# Designing a minibinder for a phage tail assembly protein

The target is a phage tail assembly protein from Betaproteobacteria.

Target sequence: MEIQLQYPFTTAAGQKLSAVTIRRLKVKDLKAIGEQSGGSEVSLELNGVARMCNLVPEDLDEMDAADYQAVKARFLEFVGIKGKPAVGAEPAGEVVPDAAE

Starting binder sequence: SALRRVLASPRKVEELLRRAGRLARRYFGEDGPIVNMLFKLLVLYARQNPGLTAAEFRDSLFGVFDFLREVGFPISRRDSRRFYRDIVRVIRSL

Here is the predicted structure of the unmutated complex.
Amino acid sequence: MEIQLQYPFTTAAGQKLSAVTIRRLKVKDLKAIGEQSGGSEVSLELNGVARMCNLVPEDLDEMDAADYQAVKARFLEFVGIKGKPAVGAEPAGEVVPDAAE
Amino acid sequence: SALRRVLASPRKVEELLRRAGRLARRYFGEDGPIVNMLFKLLVLYARQNPGLTAAEFRDSLFGVFDFLREVGFPISRRDSRRFYRDIVRVIRSL
């Protein structure tokens, strides 16, 4: 699966990209993202996006900001954070803590 | 809302993330670090999106748990709900 870039760029290794190929993340990828990031939220995002795209974080520094935001949005969607807009949504009611449980 | 109050304070966010890390280890053992990692990403997203409601935050957290189950982590629905319940308690306490 590909995301077309509005602004092609050159990777750190010298490859010119007009699209990024994205892949599904596996358990080993999630573990690697955590290990590489050292607990920083920004580093977690960058390493996650880079790994989804088979790039290194330094490659993302050369990407147009608008293109990066589009790729990041796809990453957040993959990990469940950006859900679909709910149409005919299930009741989502706030979970009330219950001490009896 | 209590969520917005916490997210507006870097000090309270830092404390939320510390307590969430301990809760993730308690409920999910060796999978706790991965849960905590995705929780940190959710908090970052919530800080970047001031219009995100408490219900949307809850739905995103359960979306993260659904993702983890889909990729093969043994994250029970019961422990997911217990984690969320305790996170709500932490948020309200800060």
């Amino acid at each position: 699966m590909e995301i077309q870039l509005q602004y092609p760029f050159t990777t750190a290794a010298g490859q010119k990209l007009s699209a990024v190929t994205i892949r599904r993340l596996k358990v080993k990828d999630l573990k690697a993202i955590g290990e590489q990031s050292g607990g920083s939220e920004v580093s977690l995002e960058l390493n996650g996006v880079a790994r989804m795209c088979n790039l290194v974080p330094e490659d993302l520094d050369e990407m147009d900001a608008a293109d990066y935001q589009a790729v990041k949005a796809r990453f957040l969607e993959f990990v469940g954070i950006k859900g679909k807009p709910a149409v005919g949504a299930e009741p989502a009611g706030e979970v009330v803590p219950d001490a009896a449980e | 809302s209590a969520l917005r109050r916490v997210l507006a304070s870097p000090r309270k966010v830092e404390e939320l993330l510390r307590r969430a890390g301990r809760l993730a280890r308690r409920y999910f053992g060796e999978d706790g670090p991965i849960v905590n990692m995705l929780f940190k990403l959710l908090v970052l997203y919530a800080r970047q999106n001031p219009g995100l409601t408490a219900a949307e935050f809850r739905d995103s957290l359960f979306g993260v748990f659904d993702f983890l189950r889909e990729v093969g982590f043994p994250i029970s629905r019961r422990d997911s709900r217990r984690f969320y319940r305790d996170i709500v308690r932490v948020i309200r306490s800060l």

Every structure and outcome here is computed by a prediction model, and no binding was measured.

1. Binder L44 rests against target E41, binder Y45 lies on target L76, I81 and K82, and binder R89 has no stable partner. What do the swaps L44A, Y45A and R89W do to the starting design? Predicted binding is essentially unchanged, so the start remains the baseline. A44 still meets target E41, A45 only grazes target L76 and I81, and W89 finds no partner. The large side chains at 44 and 45 seem dispensable here, though a new contact between binder V71 and target V27 may compensate.

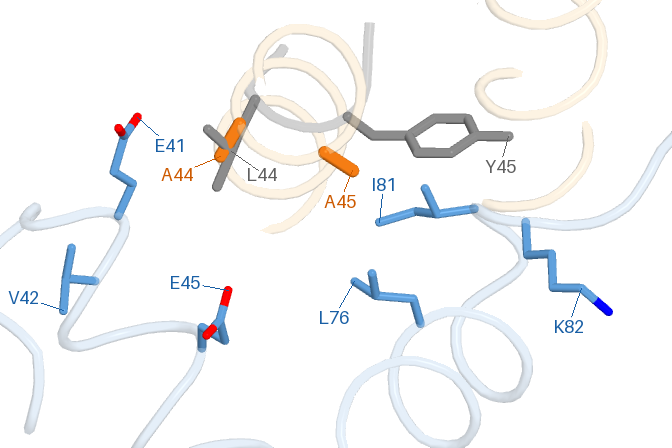
Y45A and L44A near target E41, L76, I81 and K82, with old side chains in gray, new ones in orange and target residues in blue. Each close-up shows one of several predicted models, with close polar atoms joined by dashes; the description keeps to bonds found in a majority of the models.

2. Binder L17 touches target E41, binder I34 touches target L30 and K31, and binder L41 sits against target L44, E45 and F75. How do L17Y, I34D and L41I fare? Predicted binding is improved, and this design becomes the baseline. Y17 hydrogen-bonds to target E41, D34 forms a salt bridge with target K31, and I41 nestles among target L44, F75 and I81. Binder R47 also pairs with target E41. Giving charged target residues polar partners plausibly helps, but no single swap can take the credit.

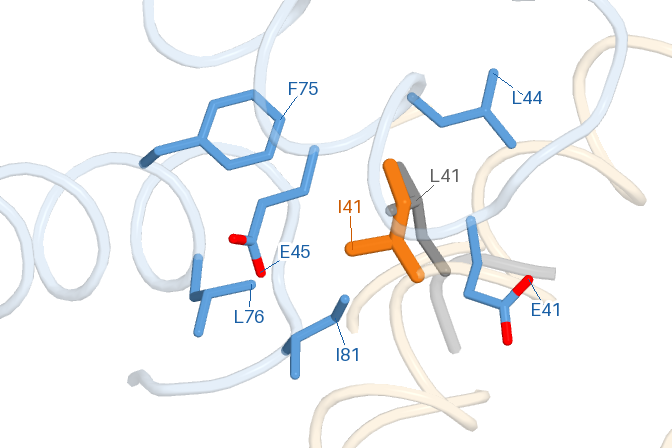
L41I among target L44, E45, F75 and I81.

3. Binder V64, in helix 4, leans on target I81. What follows from V64I? Predicted binding is unchanged, and the baseline stays. Isoleucine keeps the same contact, suggesting that the site accepts an extra carbon but gains nothing from it.

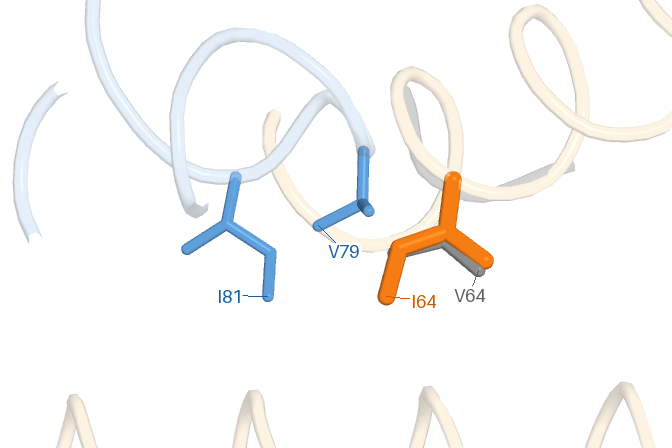
V64I beside target V79 and I81.

4. Binder S1, at the start of the chain, touches target A100. What is the effect of S1D? The swap reduces predicted binding and is dropped. D1 has no lasting contact with the target. The target's tail carries D98 and E101, so an added negative charge may be repelled.

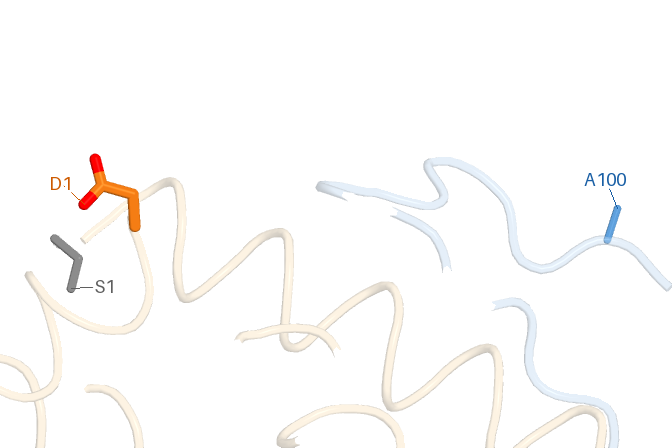
S1D near target A100.

5. Binder L38 contacts target V79, binder L42 contacts target I81, and binder G63 brushes target V79 and G80. What happens with L38I, L42I and G63L? Predicted binding is greatly reduced, and the baseline is kept. The model cannot place the binder reliably, so the new contacts are unknown. Leucine may crowd the target loop where glycine left room, or the isoleucines, which branch close to the backbone, may disturb helix 3.

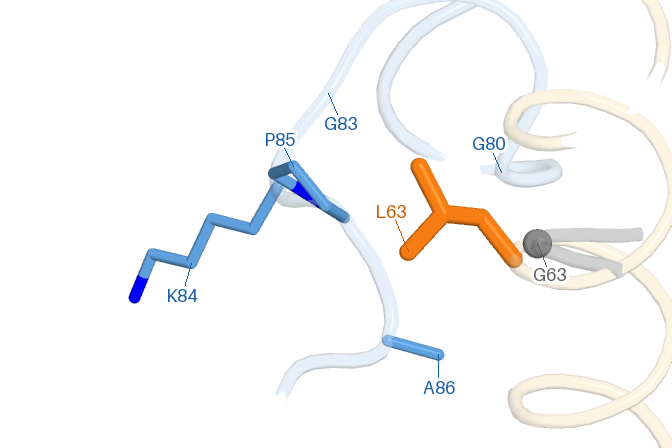
G63L laid onto the baseline's pose, near target G80, G83, K84, P85 and A86.

6. Binder Y17 hydrogen-bonds to target E41, and binder K40 to the backbone of target G39, while binder I41 touches target L44, F75 and I81. Where do Y17F, K40R and I41L lead? They reduce predicted binding and are not kept. F17 still touches target E41 but cannot hydrogen-bond to it. R40 keeps the backbone bond and forms a salt bridge with that glutamate, while binder R47 loses its own. L41 shifts from target L44 toward E45 and L76. The missing hydroxyl is one possible cause among several.

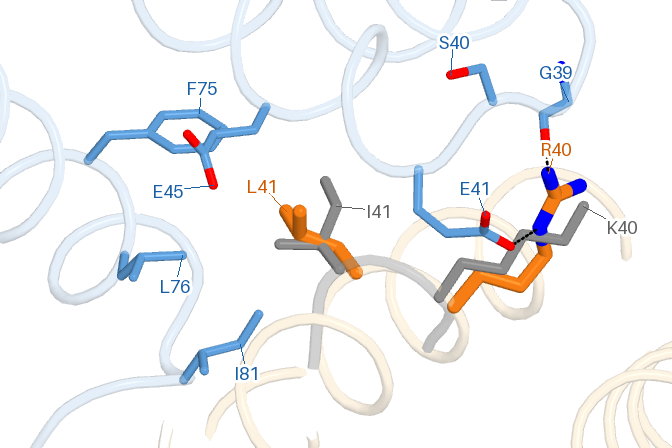
I41L and K40R near target G39, E41, E45, F75, L76 and I81.

7. Binder Y45 lies across target L76, I81 and K82. How does Y45H compare? Predicted binding holds level, leaving the baseline in place. Histidine keeps target L76 and I81 but gives up K82. Together with the alanine in design 1, this suggests a forgiving position.

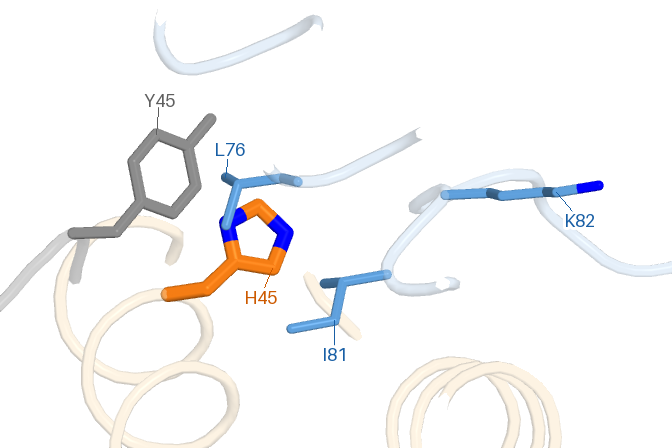
Y45H beside target L76, I81 and K82.

8. Binder L44 touches target E41, V42 and E45, binder S60 touches target I81 and hydrogen-bonds to its backbone, and binder L68 is just within reach of target L30. What comes of L44K, S60F and L68Y? A large reduction in predicted binding rules the design out. No dependable arrangement of the two proteins emerges. Phenylalanine cannot make serine's hydrogen bond and may be too bulky beside the target loop, although either of the other swaps could be responsible.

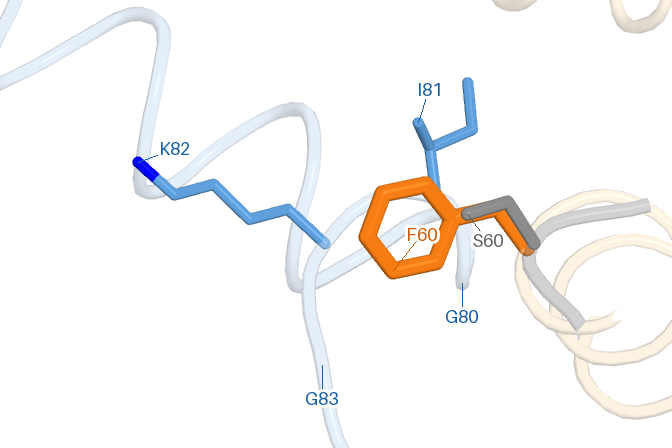
S60F laid onto the baseline's pose, near target G80, I81, K82 and G83.

9. Binder L3 grazes target A99, binder K40 touches target L44 and bonds to the backbone of G39, and binder R81 forms a salt bridge with target E90. What do L3F, K40M and R81D do? Predicted binding is about the same, and the baseline stands. F3 remains peripheral, M40 lies against target E41 and L44 without the hydrogen bond, and D81 sits near the like-charged target E94. Neither lost polar contact appears essential, though binder V88 newly touches target P97 and may offset them.

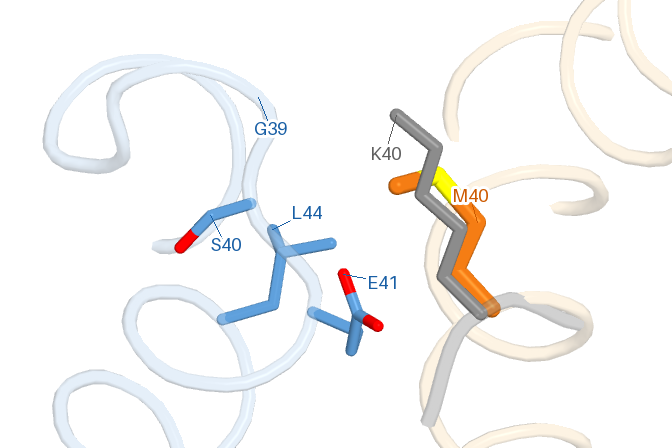
K40M near target G39, S40, E41 and L44.

10. Binder A55, in helix 4, has only a glancing contact with target D98. What does A55R bring? Predicted binding is unchanged, so the swap is not carried forward. Arginine could in principle pair with aspartate, but R55 settles on no target residue. This part of the target's tail may be too mobile to hold it.

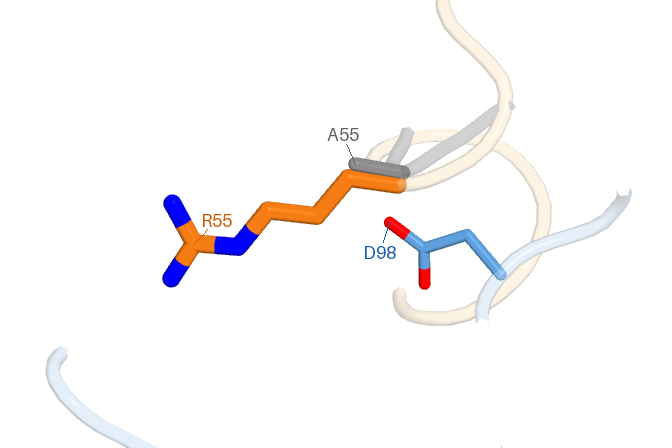
A55R near target D98.

11. Binder Y17 both touches and hydrogen-bonds to target E41. What does Y17F do alone? Predicted binding is reduced, and the baseline keeps its tyrosine. The ring still meets target E41, but the hydrogen bond is gone. Nearby, binder K40 loses its bond to target G39, and binder L44 slips off target V42 and E45. Since only a hydroxyl is removed, that group probably helps anchor this region. The swap could also account for the result of design 6.

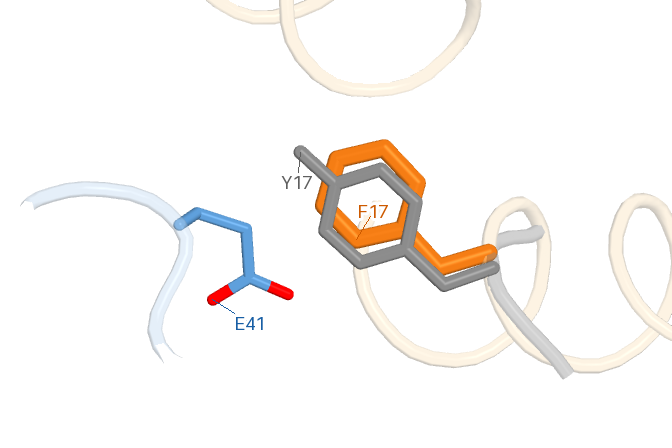
Y17F beside target E41.

12. Binder Y84, in helix 5, rests on target V96. What is the result of Y84L? It leaves predicted binding unchanged and the baseline as it is. L84 makes no persistent contact, so the ring's hold on the target's tail apparently contributes little.

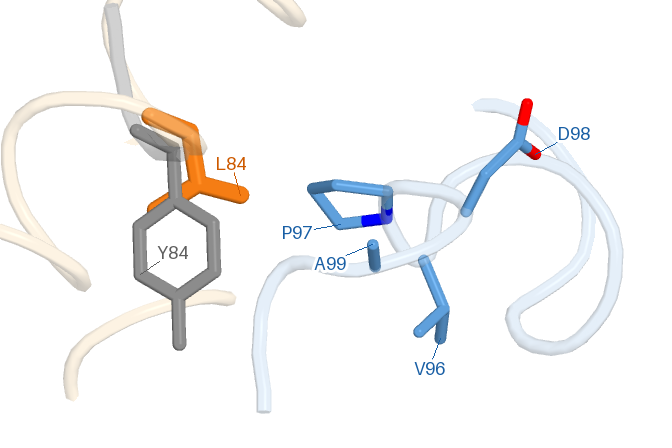
Y84L near target V96, P97, D98 and A99.

13. Binder F73, in a loop, lies on target V27 and L30, while binder D66 and I91 skim target A86 and A99 respectively. How do D66E, F73W and I91F turn out? Predicted binding is reduced, so none is adopted. W73 keeps the same partners, E66 lightly brushes target A86, V87 and G88, and F91 has no stable contact. Binder S1 and L3 even gain contacts with the target's tail. These changes offer no clear explanation for the decline.

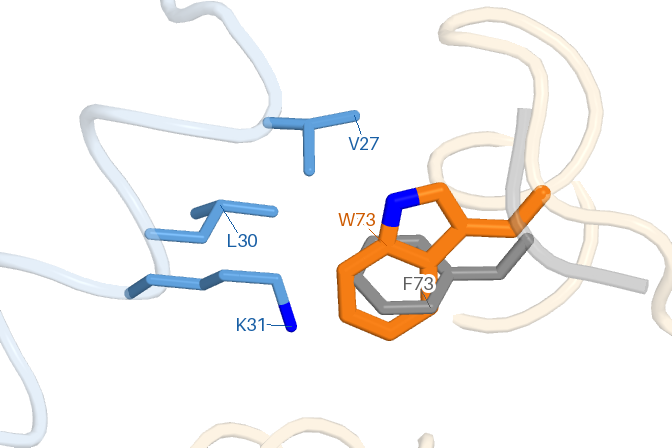
F73W beside target V27, L30 and K31.

14. Binder M37, in helix 3, reaches target L30, I33 and L44. What happens with M37S? The swap improves predicted binding, and this design is the new baseline. Of those partners, serine keeps only target L44, but binder V71 now meets target K26 and V27. A smaller side chain may let the binder settle more comfortably, even though the position itself touches less of the target.

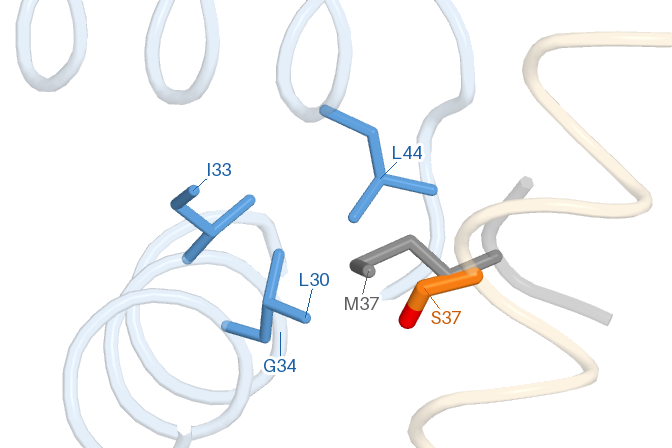
M37S near target L30, I33, G34 and L44.

15. Binder S1 now touches target E101, binder I41 sits among target L44, F75 and I81, and binder R47 pairs with target E41. What follows from S1D, I41M and R47I? Predicted binding is sharply reduced, and the baseline is retained. D1 and I47 have no stable partners, and M41 trades target I81 for E45. S1D was unfavorable alone in design 4, and the lost salt bridge and altered hydrophobic fit may add to its cost.

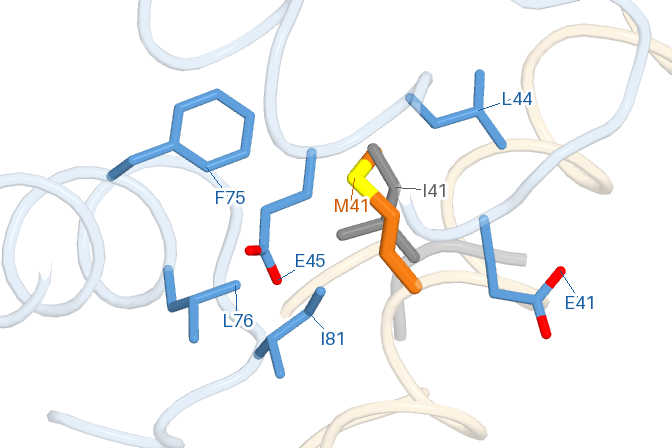
I41M among target L44, E45, F75 and I81.

16. Binder V64 lies against target I81. What is the effect of V64E? Predicted binding is greatly reduced, so valine stays. The model no longer settles on a trustworthy complex. Since valine and isoleucine both suit this site, the likely problem is burying a charge against a hydrophobic side chain.

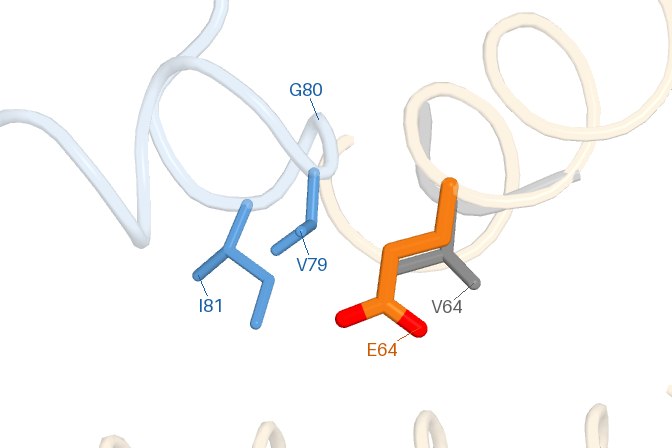
V64E laid onto the baseline's pose, near target V79, G80 and I81.

17. Binder I41 contacts target L44, F75 and I81, binder L44 contacts target E41, V42 and E45, and binder A54 touches target A100. How do I41K, L44F and A54E fare? The design shows a large reduction in predicted binding and is set aside. The binder's placement is too uncertain to read contacts from. Lysine would bring a charge into a hydrophobic patch, a plausible cause, but the bulk of F44 or the charge of E54 near the acidic tail could also matter.

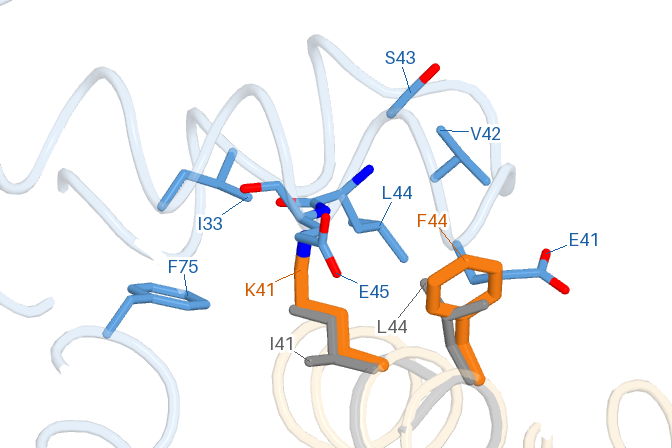
I41K and L44F laid onto the baseline's pose, near target E41, V42, L44, E45 and F75.

18. Binder L3 grazes target A99, binder Y17 hydrogen-bonds to target E41, and binder D34 forms a salt bridge with target K31. What do L3F, Y17W and D34Q do? Predicted binding is reduced, and the baseline stays. F3 only brushes target A100, W17 touches target E41 without a hydrogen bond, and Q34 lies on target L30. The salt bridges from binder D31 to target K31 and from binder R47 to target E41 also disappear. Poorer pairing with these charged residues is the likely reason, though the swaps cannot be separated.

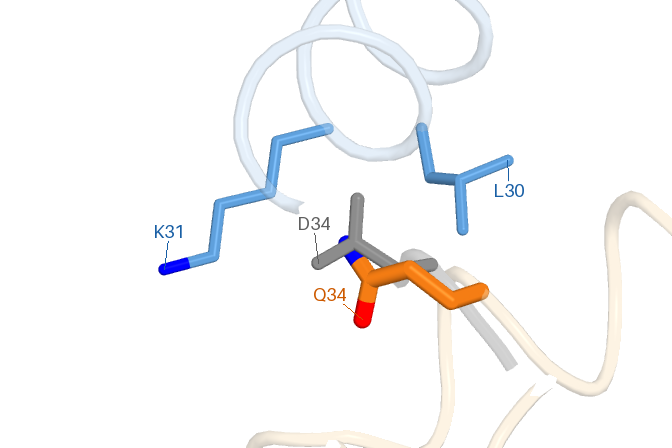
D34Q near target L30 and K31.

The best overall is design 14, which carries L17Y, I34D, L41I and M37S. Its predicted binding is greatly improved over the start, and its interface is modelled with confidence.

Final binder sequence: SALRRVLASPRKVEELYRRAGRLARRYFGEDGPDVNSLFKILVLYARQNPGLTAAEFRDSLFGVFDFLREVGFPISRRDSRRFYRDIVRVIRSL

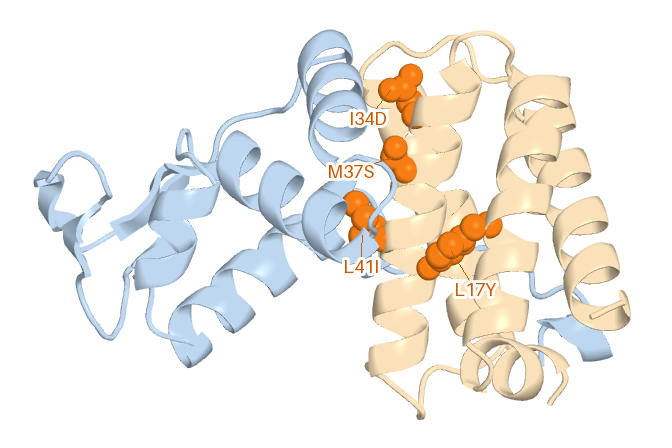
The final complex, with the target in pale blue, the binder in pale orange and the side chains that differ from the start as orange spheres.

The predictions favor a hydrophobic center with matched polar partners around it. Binder I41, L42 and V64 cover target I81, with I41 also reaching target L44 and F75, while binder F67, V71 and F73 cover the surface around target V27, L30, F78 and V79. Valine or isoleucine suits binder position 64. Isoleucine is the best-supported choice at 41, though it is never tested alone, and a small serine is preferred to methionine at 37.

Around that center, target E41 is best served by binder Y17, whose hydroxyl matters in isolation, together with R47. Target K31 pairs with binder D31 and D34. Binder positions 45, 55 and 84 tolerate the swaps tried. The predictions argue against glutamate at binder position 64, aspartate at 1 and loss of the hydroxyl at 17. Less certainly, because these swaps come in groups, they also disfavor a charge at 41 and bulky side chains at 60 and 63, beside the target loop that holds I81.